Designing an antibody Fv against a TIGR03792 family protein

We start with an antibody Fv that sits against a TIGR03792 family protein from Actinomycetota, using loops from both VH and VL. Every structure and binding effect here is computed, and none is measured.

Target: MVIEFLTFEVDPAERDEWLAEEERHWSRYLESRPGFAGKEMWVDDDDPGRVHAIIRWESQQAWDDVPRADVAAVDEAMGEWCREAAMRAFRVIRDC

Starting design: VH: EVQLVQSGAEVKKPGSSVKVSCKASGGKLKKFIFSWVRQAPGQGLEWMGAILPARNKTNYAQKFQGRVTITADESTSTAYMELSSLRSEDTAVYYCARRYLSLRAYDYWGQGTLVTVSS VL: NFMLTQPHSVSESPGKTVTISCTRSSGSDVLVYIQWYQQRPGSAPTTVIYEFRYRASGVPDRFSGSIDSSSNSASLTISGLKTEDEADYYCQSYDFISKELVFGGGTKLTVL

In silico complex, binder last:
Amino acid sequence: MVIEFLTFEVDPAERDEWLAEEERHWSRYLESRPGFAGKEMWVDDDDPGRVHAIIRWESQQAWDDVPRADVAAVDEAMGEWCREAAMRAFRVIRDC
Amino acid sequence: EVQLVQSGAEVKKPGSSVKVSCKASGGKLKKFIFSWVRQAPGQGLEWMGAILPARNKTNYAQKFQGRVTITADESTSTAYMELSSLRSEDTAVYYCARRYLSLRAYDYWGQGTLVTVSS
Amino acid sequence: NFMLTQPHSVSESPGKTVTISCTRSSGSDVLVYIQWYQQRPGSAPTTVIYEFRYRASGVPDRFSGSIDSSSNSASLTISGLKTEDEADYYCQSYDFISKELVFGGGTKLTVL
């Protein structure tokens, strides 16, 4: 299992609307992907404009296989709601 | 088609400042992050800092903290980098580069601006 | 900051395959944040590979990228070498602690 860990910085005044758009486009797309294993959205209590997306992939290959054309199409659907995200990845070595 | 067009070459004295411009011809700045990267003669690429114009947010490399200022002007579609307290070691080609918010690669680079610092 | 270490130079004959390595000095996360740039003499860099594996638009499929978590490294592989591939190649990552872009030292590829 591989974790795609995204950190977004959004305007706090727009955060709830951004979260709705992100769910409508990104979560809706991802839930049908082969090897998608779950997604959480975390709010940082110390910084209301900071939001994390934690995406679980069954394997690195499942993540690698996501078509770039699909990613571009979802970004286009997000339009002016696109936000910069810092991306990290982690391998799960223990799961209880 | 997007082009990043930088200001012309400059010759500067030690202790002075230089401000390099980078005009984006193909659209608004708000969808992009702009980085400034320099390359001394015969040397590798060195990141100086970046700006996210949509939030007016800057990050600077620790090496340049206090000497570099990066700004953007949406009305002219132009990013700027100013480097102060110039030294001979600052002689380099200075590049601006642009990436889309959702991509990690800098897909367009300016032509470079040679800054020569000599006494 | 971590460092990205590349060989100073590599060479190979036309039609052959070359691999350019990029080793990260520290970090326990998976090294997916890797870009590869090509720079010809007198020109600005251009993107070849992004996010360790994806080719930029217009890049031939004889260019490929990979990572190896056991060695904390990324690789750029060029098959079917052409004389036009002769250039400097840079890997690039991001240090999430210092929030800085990090470039490798660059590799001069010579096609003999």
């Amino acid at each position: 299992m591989v974790i795609e860990f995204l950190t977004f910085e959004v305007d706090p005044a727009e955060r709830d609307e951004w979260l709705a758009e992100e769910e409508r486009h990104w979560s809706r797309y991802l839930e049908s992907r082969p090897g998608f294993a779950g997604k959480e959205m975390w709010v940082d209590d110390d910084d209301p404009g900071r939001v994390h997306a934690i995406i679980r992939w069954e394997s690195q290959q499942a993540w690698d296989d996501v078509p770039r054309a699909d990613v571009a199409a979802v970004d286009e659907a997000m339009g002016e709601w696109c936000r910069e995200a810092a991306m990290r990845a982690f391998r799960v070595i223990r799961d209880c | 088609e997007v082009q990043l067009v930088q200001s012309g070459a400059e010759v500067k004295k030690p202790g002075s400042s230089v401000k390099v411009s980078c005009k984006a011809s193909g659209g608004k700045l708000k969808k992009f992050i702009f980085s400034w990267v320099r390359q001394a003669p015969g040397q590798g690429l060195e990141w100086m800092g970046a700006i996210l114009p949509a939030r007016n947010k800057t990050n600077y490399a620790q090496k340049f903290q206090g000497r570099v200022t990066i700004t953007a002007d949406e009305s002219t579609s132009t990013a700027y980098m100013e480097l102060s307290s110039l030294r001979s070691e600052d002689t380099a080609v200075y590049y601006c580069a642009r990436r889309y918010l959702s991509l990690r690669a800098y897909d367009y680079w300016g032509q470079g601006t040679l800054v020569t610092v000599s006494s | 900051n971590f460092m990205l270490t590349q060989p100073h130079s590599v060479s190979e004959s036309p039609g052959k395959t070359v691999t350019i390595s990029c080793t990260r000095s520290s970090g326990s996360d998976v090294l997916v944040y890797i870009q590869w740039y090509q720079q010809r003499p007198g020109s600005a860099p251009t993107t070849v590979i992004y996010e360790f594996r994806y080719r930029a638009s217009g890049v031939p499929d004889r260019f490929s990228g990979s990572i190896d978590s056991s060695s904390n490294s990324a690789s750029l592989t060029i098959s079917g070498l052409k004389t036009e591939d002769e250039a400097d190649y840079y890997c690039q990552s991001y240090d999430f602690i210092s929030k800085e872009l990090v470039f490798g030292g660059g590799t001069k590829l010579t096609v003999l």

Numbering runs sequentially along each chain, not by an antibody scheme. Binder residues always carry VH or VL; all others are the target's.

The Fv lies along a target strand. At one end, VH Arg99 forms a salt bridge with Glu84; farther along, VL Val30 makes a backbone-to-backbone hydrogen bond with Ala89. CDR-L2 reaches the helical residues Asp64 and Arg68. This is our first baseline, meaning the best design so far, from which each mutant is made and against which it is judged.

1. We put phenylalanine in place of VH Leu52 and isoleucine in place of VH Ala54, where neither original makes steady contact. Predicted classification: affinity-enhancing. The phenylalanine rests against Cys82 and Arg83, and the isoleucine against Glu80. Salt bridges to Glu9 and Glu84 are lost, but the added packing probably outweighs them. This becomes the baseline.

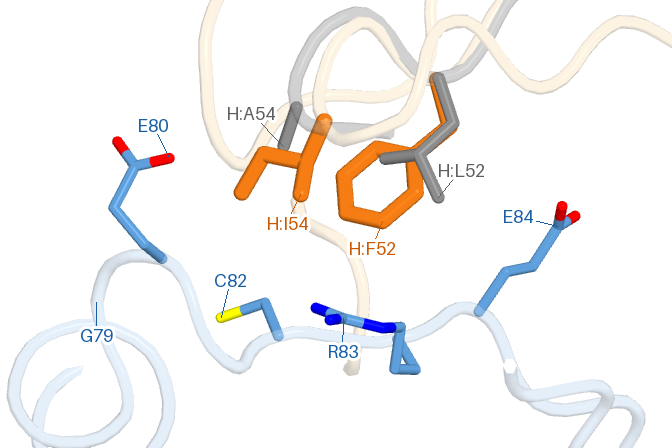
VH Phe52 and VH Ile54 near Glu80, Cys82 and Arg83, with old side chains gray, new ones orange and target residues blue. These views use one predicted model apiece and draw its polar contacts as dashes; some don't hold up in repeat predictions, and the text doesn't count them.

2. Next come glutamine in place of VH Arg55, lysine in place of VH Arg99 and glutamate in place of VH Leu101. The originals respectively pair with Glu14, graze Glu84 and cover Cys82 through Glu84. With these substitutions, the binder is predicted to bind far less tightly. No reliable pose emerges, although glutamate may be unwelcome so near acidic Glu84.

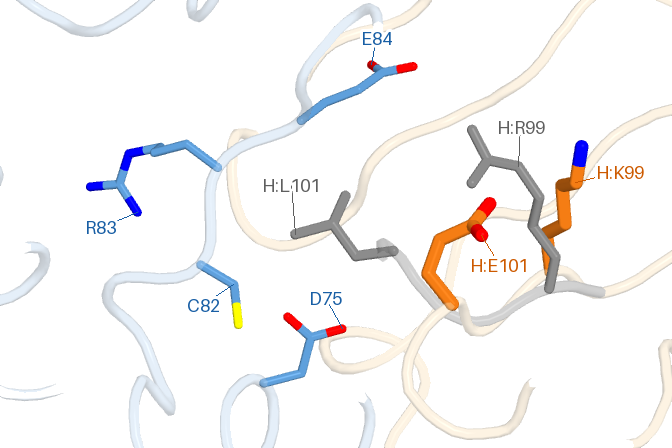
The substitutions to VH Glu101 and VH Lys99, with Asp75 and Glu84.

3. Now take tyrosine in place of both VL Val30 and VL Val32. Both valines touch Ala89, and the first also touches Phe90. What this does, basically, is sharply reduce predicted binding. VL Tyr32 finds Gln60, Trp63 and Met87, but VL Tyr30 moves to Arg88 and loses the backbone bond. The rings may be too bulky for close strand pairing.

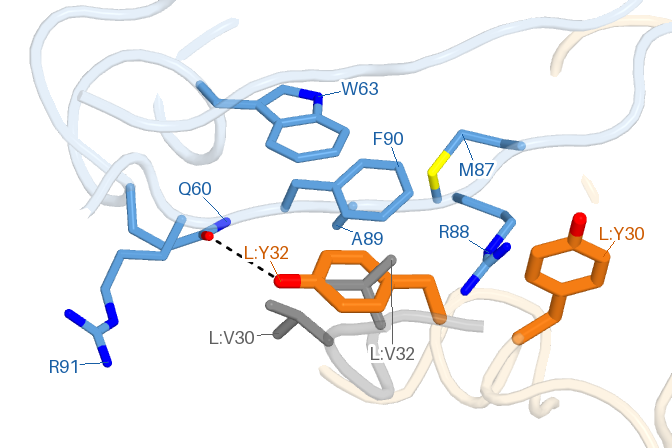
The substitutions to VL Tyr30 and VL Tyr32, with Trp63, Arg88 and Ala89.

4. This mutant has threonine in place of VH Lys31, leucine in place of VH Ile33 and histidine in place of VH Leu103. The originals meet, in order, Glu76, Glu84, and Arg68 with Val71. Predicted classification: strongly affinity-reducing. The pose shifts, the first two positions disengage, and the histidine lands on Trp26. Losing salt bridges to Glu76 and Glu80 probably contributes.

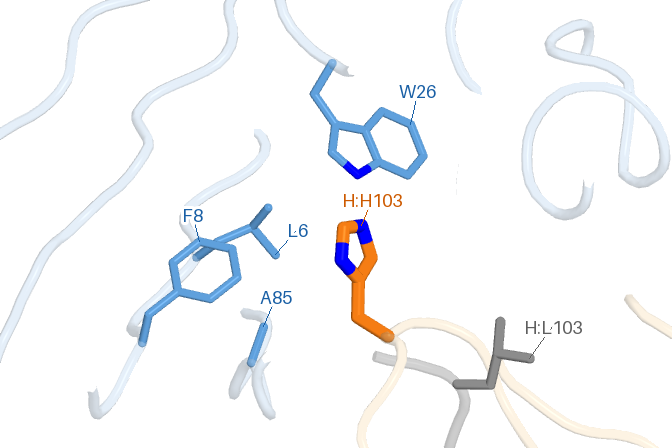
Histidine in place of VH Leu103, with Leu6, Phe8 and Trp26.

5. Consider glycine in place of VL Val30, the partner of Ala89 and Phe90, and serine in place of VL Ile97, which has no lasting contact. With these, the modelled binder appears to bind much less tightly. Its placement is too uncertain to read, but glycine could remove packing and loosen the loop.

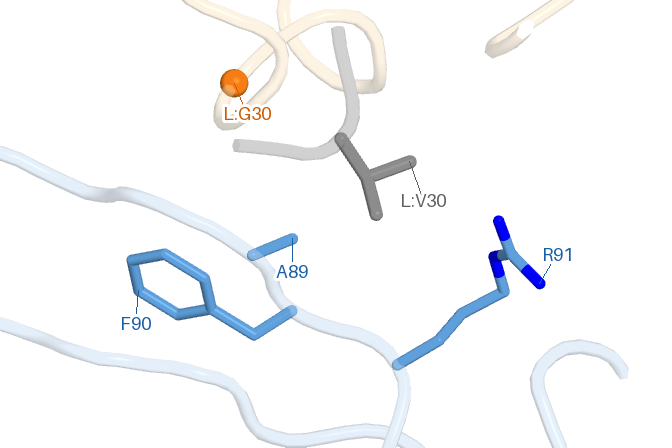
Glycine in place of VL Val30, with Ala89, Phe90 and Arg91.

6. Here we have glutamine in place of VH Phe52, which lies on Cys82 and Arg83, and valine in place of VH Arg104, which lies on Met87. What the pair does is cut predicted binding severely. There is no dependable pose to explain it; a polar amide and a short valine may simply replace that packing poorly.

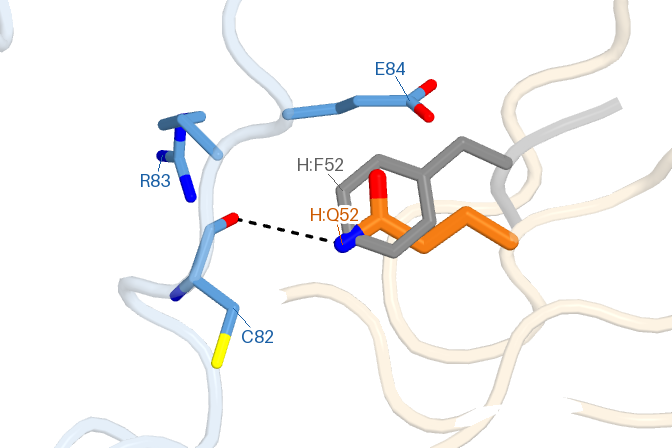
Glutamine in place of VH Phe52, with Cys82, Arg83 and Glu84.

7. We put alanine in place of VH Leu101, which covers Cys82 through Glu84, and histidine in place of VL Tyr54, which hydrogen-bonds to Arg68 and the Asp64 backbone. Predicted classification: affinity-enhancing. The alanine's backbone bonds to Asp75, and VH Arg99 regains its Glu84 salt bridge. The histidine keeps the packing without the hydrogen bonds. A smaller side chain may let CDR-H3 settle, though neither substitution is tested alone. Both enter the baseline.

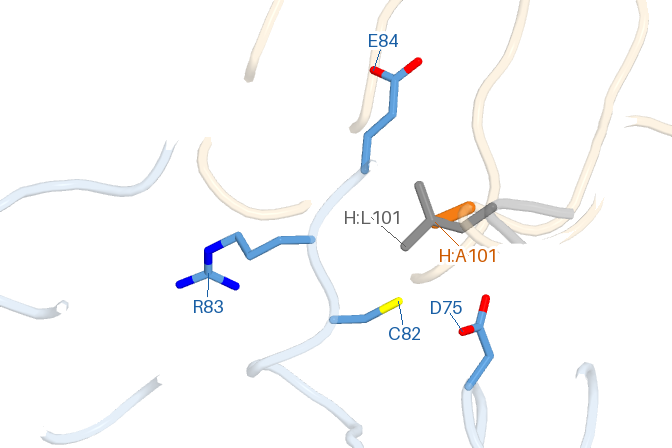
Alanine in place of VH Leu101, with Asp75 and Cys82 through Glu84.

8. Next are histidine in place of VH Tyr100, which contacts Ala72 and Glu76, and aspartate in place of VL His54, which contacts Asp64 and Arg68. With both, the binder is expected to hold far less tightly. No trustworthy pose shows why, but repulsion from Asp64 and lost tyrosine contacts are plausible.

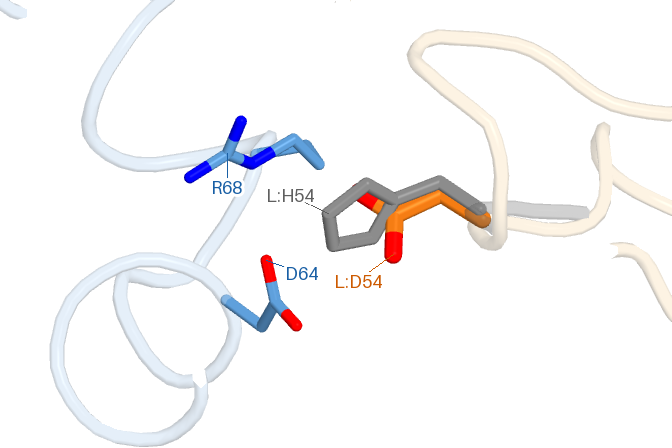
Aspartate in place of VL His54, with Asp64 and Arg68.

9. Now take leucine in place of VH Ala101 and asparagine in place of VH Ser102. Both originals hydrogen-bond to Asp75, and the serine also touches Trp26. What this does is greatly reduce computed binding. Leucine recovers its earlier packing but gives up the Asp75 bond; asparagine keeps Asp75 but leaves Trp26. This stretch seems to prefer small residues.

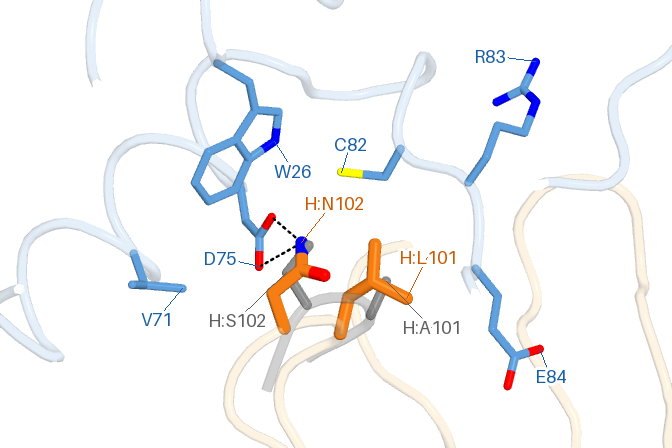
The substitutions to VH Leu101 and VH Asn102, with Trp26, Asp75 and Cys82.

10. This mutant carries lysine in place of VH Arg99, leucine in place of VL Phe52 and valine in place of VL Phe96. The arginine pairs with Glu84, the first ring touches Gln60 and Asp64, and the second spans Ala86 through Arg88. Predicted classification: strongly affinity-reducing. Lysine only brushes Glu84, both smaller VL residues lose contact, and the Ala89 backbone bond goes. The replacements probably lack the necessary reach.

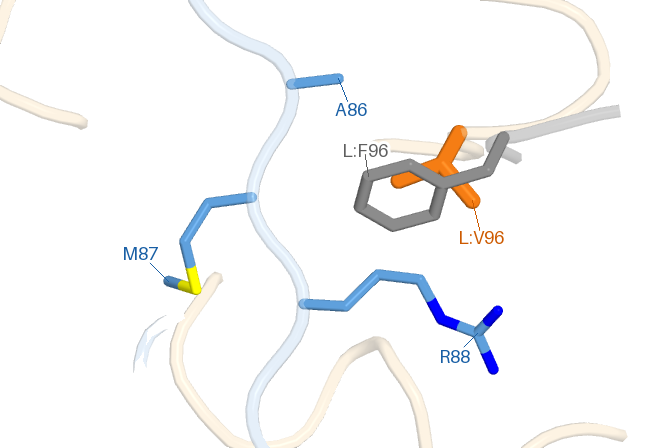
Valine in place of VL Phe96, with Ala86, Met87 and Arg88.

11. Consider aspartate in place of VH Leu103, and tryptophan in place of both VL Tyr33 and VL Phe96. The leucine contacts Arg68, Val71 and Ala72, the tyrosine skims Met87, and the phenylalanine spans Ala86 through Arg88. With these, the modelled binder appears to bind less tightly. Aspartate takes over the Arg68 salt bridge from VL Glu51, VL Trp33 engages Trp63 and Met87, and VL Trp96 keeps only Arg88. Lost nonpolar packing may outweigh the gains.

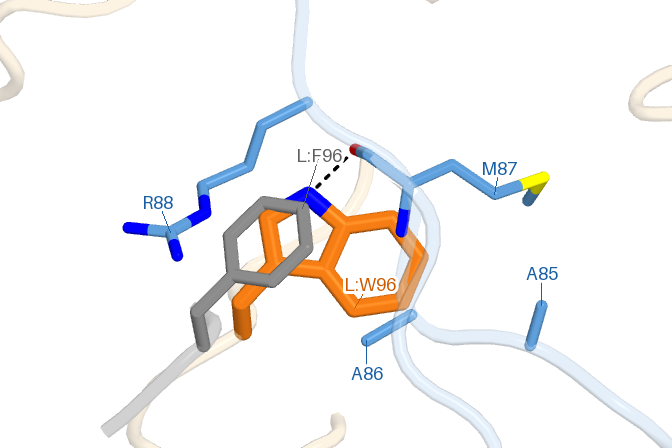
Tryptophan in place of VL Phe96, with Ala85 through Arg88.

12. Here we have tyrosine in place of VH Arg104, aspartate in place of VH Ala105 and tyrosine in place of VL Phe52. The arginine touches Met87, the alanine nothing steadily, and the phenylalanine Gln60 and Asp64. What these do, basically, is boost predicted binding. Both tyrosines preserve the packing, and VL Tyr52 adds a hydrogen bond to Asp64. Arg68 trades VL Glu51 for VH Asp105 and VH Asp107, while VH Ala101 gains a backbone bond with Ala85. Better polar matching is a likely reason, and all three join the baseline.

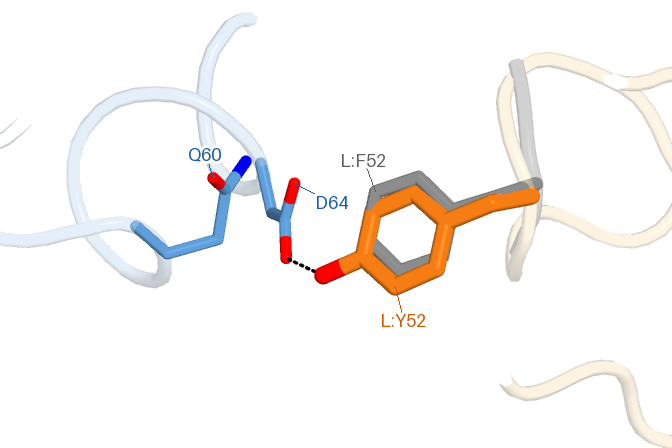
Tyrosine in place of VL Phe52, with Gln60 and Asp64.

13. We put valine in place of VH Ile54, which touches Glu80, and arginine in place of VH Tyr100, which lies across Ala72 and Glu76. Predicted classification: strongly affinity-reducing. Arginine pairs with Glu76, but the pose shifts, valine loses contact, and CDR-H3 loses its backbone bonds to Asp75. The salt bridge apparently cannot repay that disruption.

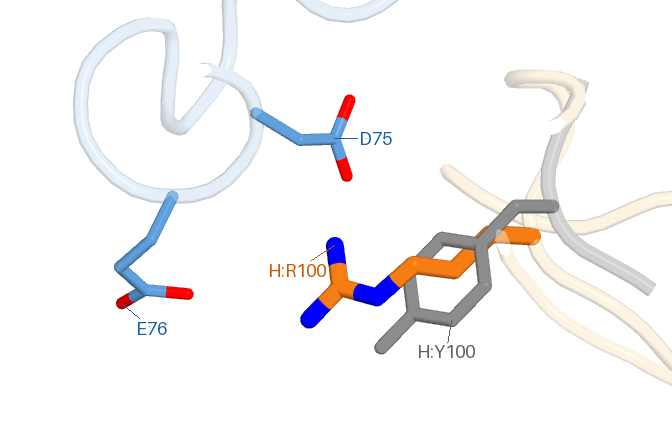
Arginine in place of VH Tyr100, with Asp75 and Glu76.

14. Next come serine in place of VH Lys30, which pairs with Glu80, and lysine in place of VH Arg55, which pairs with Glu14 beside Arg83. With these, the binder is predicted to bind about as tightly. Lysine reproduces the arginine's contacts, while serine lets go of Glu80, suggesting that this salt bridge adds little. The baseline stays.

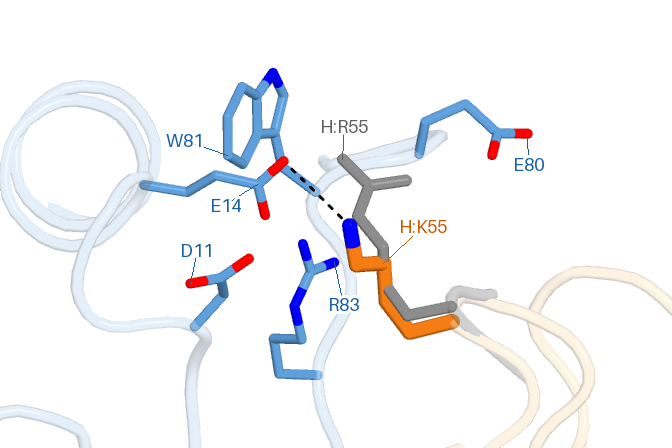
Lysine in place of VH Arg55, with Glu14 and Arg83.

15. Now take leucine in place of VH Ile54, which touches Glu80, and lysine in place of VL Arg53, which bonds to Gln61 and Asp64. What this does is leave predicted binding roughly as it was. Leucine adds Cys82, and lysine keeps Asp64 but drops Gln61. Some polar contacts elsewhere also go, so gains and losses may cancel. We keep the baseline.

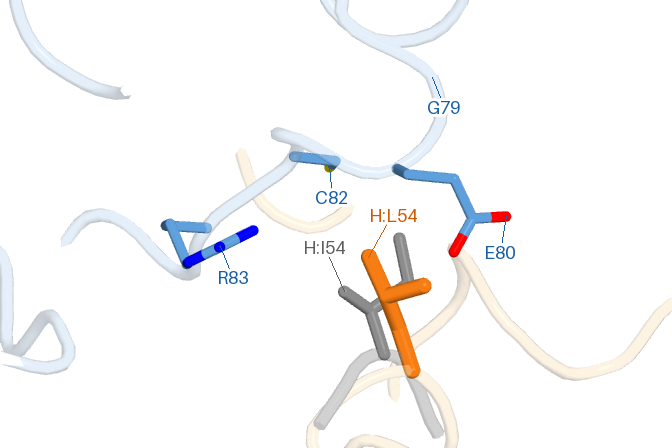
Leucine in place of VH Ile54, with Glu80 and Cys82.

16. This mutant has lysine in place of VH Ala101, whose backbone bonds to Asp75 and Ala85, and arginine in place of VL His54, which rests on Asp64. Predicted classification: strongly affinity-reducing. No convincing pose is available to explain it. Long side chains may crowd these sites despite the acidic neighbours.

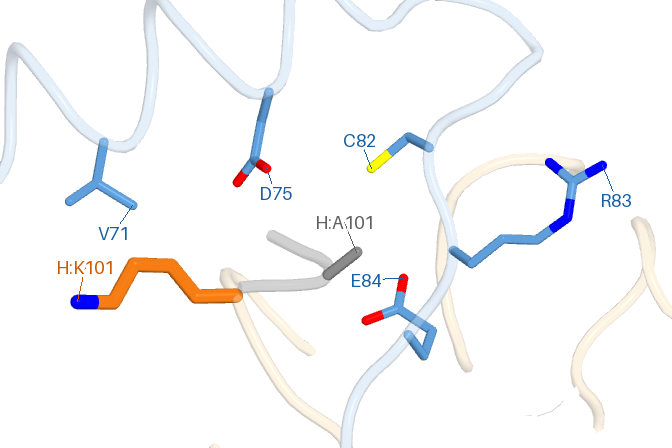
Lysine in place of VH Ala101, with Val71, Asp75 and Glu84.

17. Consider glycine in place of VL Val30, which holds Ala89 and Phe90, and phenylalanine in place of VL Val32, which meets Trp63, Met87 and Ala89. With these, the modelled binder appears to bind far less tightly. Both positions disengage, and the backbone bonds to Ala89 and Ala85 disappear. Compact valines probably help seat the Fv along the strand.

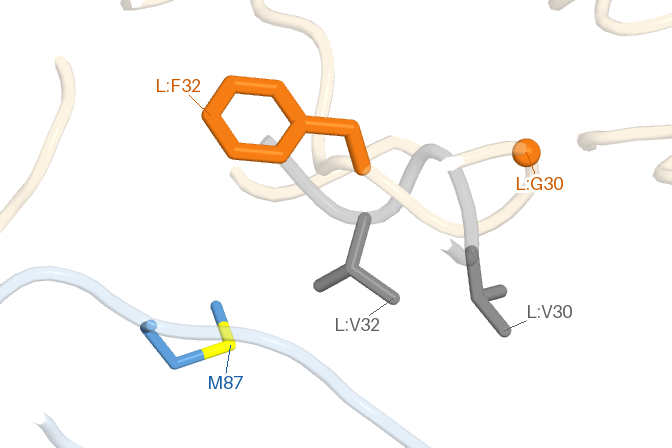
The substitutions to VL Gly30 and VL Phe32, with Met87.

The best design overall is mutant 12, which also carries the substitutions of mutants 1 and 7. It is predicted to bind far better than the start, with a confidently modelled interface.

Final design: VH: EVQLVQSGAEVKKPGSSVKVSCKASGGKLKKFIFSWVRQAPGQGLEWMGAIFPIRNKTNYAQKFQGRVTITADESTSTAYMELSSLRSEDTAVYYCARRYASLYDYDYWGQGTLVTVSS VL: NFMLTQPHSVSESPGKTVTISCTRSSGSDVLVYIQWYQQRPGSAPTTVIYEYRHRASGVPDRFSGSIDSSSNSASLTISGLKTEDEADYYCQSYDFISKELVFGGGTKLTVL

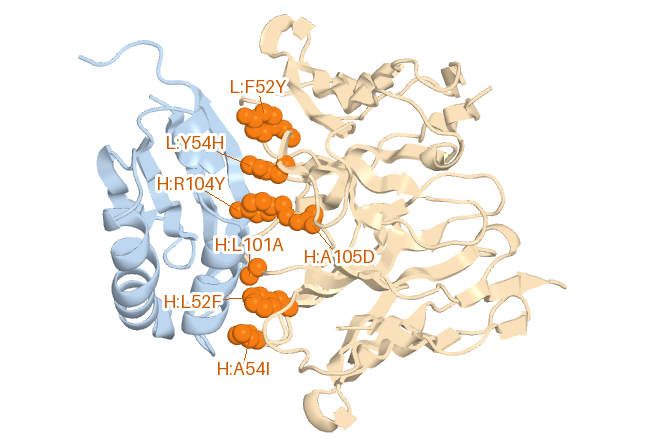
The final complex, with the target pale blue, the binder pale orange and side chains that differ from the start as orange spheres.

So what does this target want? Substitutions always come in groups here, so single-position preferences are inferences. Along the strand, the predictions favor backbone pairing with Ala85 and Ala89, compact VL Val30 and VL Val32, aromatic packing from VH Phe52 and VL Phe96, and VH Arg99 opposite Glu84. Near Asp75, they favor small VH Ala101 and VH Ser102, flanked by the larger VH Tyr100 and VH Leu103. They also favor VH Tyr104 on Met87, acidic VH Asp105 beside Arg68, and a hydrogen-bonding ring, VL Tyr52, at Asp64.

There seems to be latitude for leucine or isoleucine at VH position 54, and for either lysine or arginine at VH position 55 and VL position 53. The predictions disfavor glycine or large rings at the CDR-L1 valines, shrinking the contacting aromatics, and giving up snug packing in CDR-H3 for a new charge, even one that forms a salt bridge.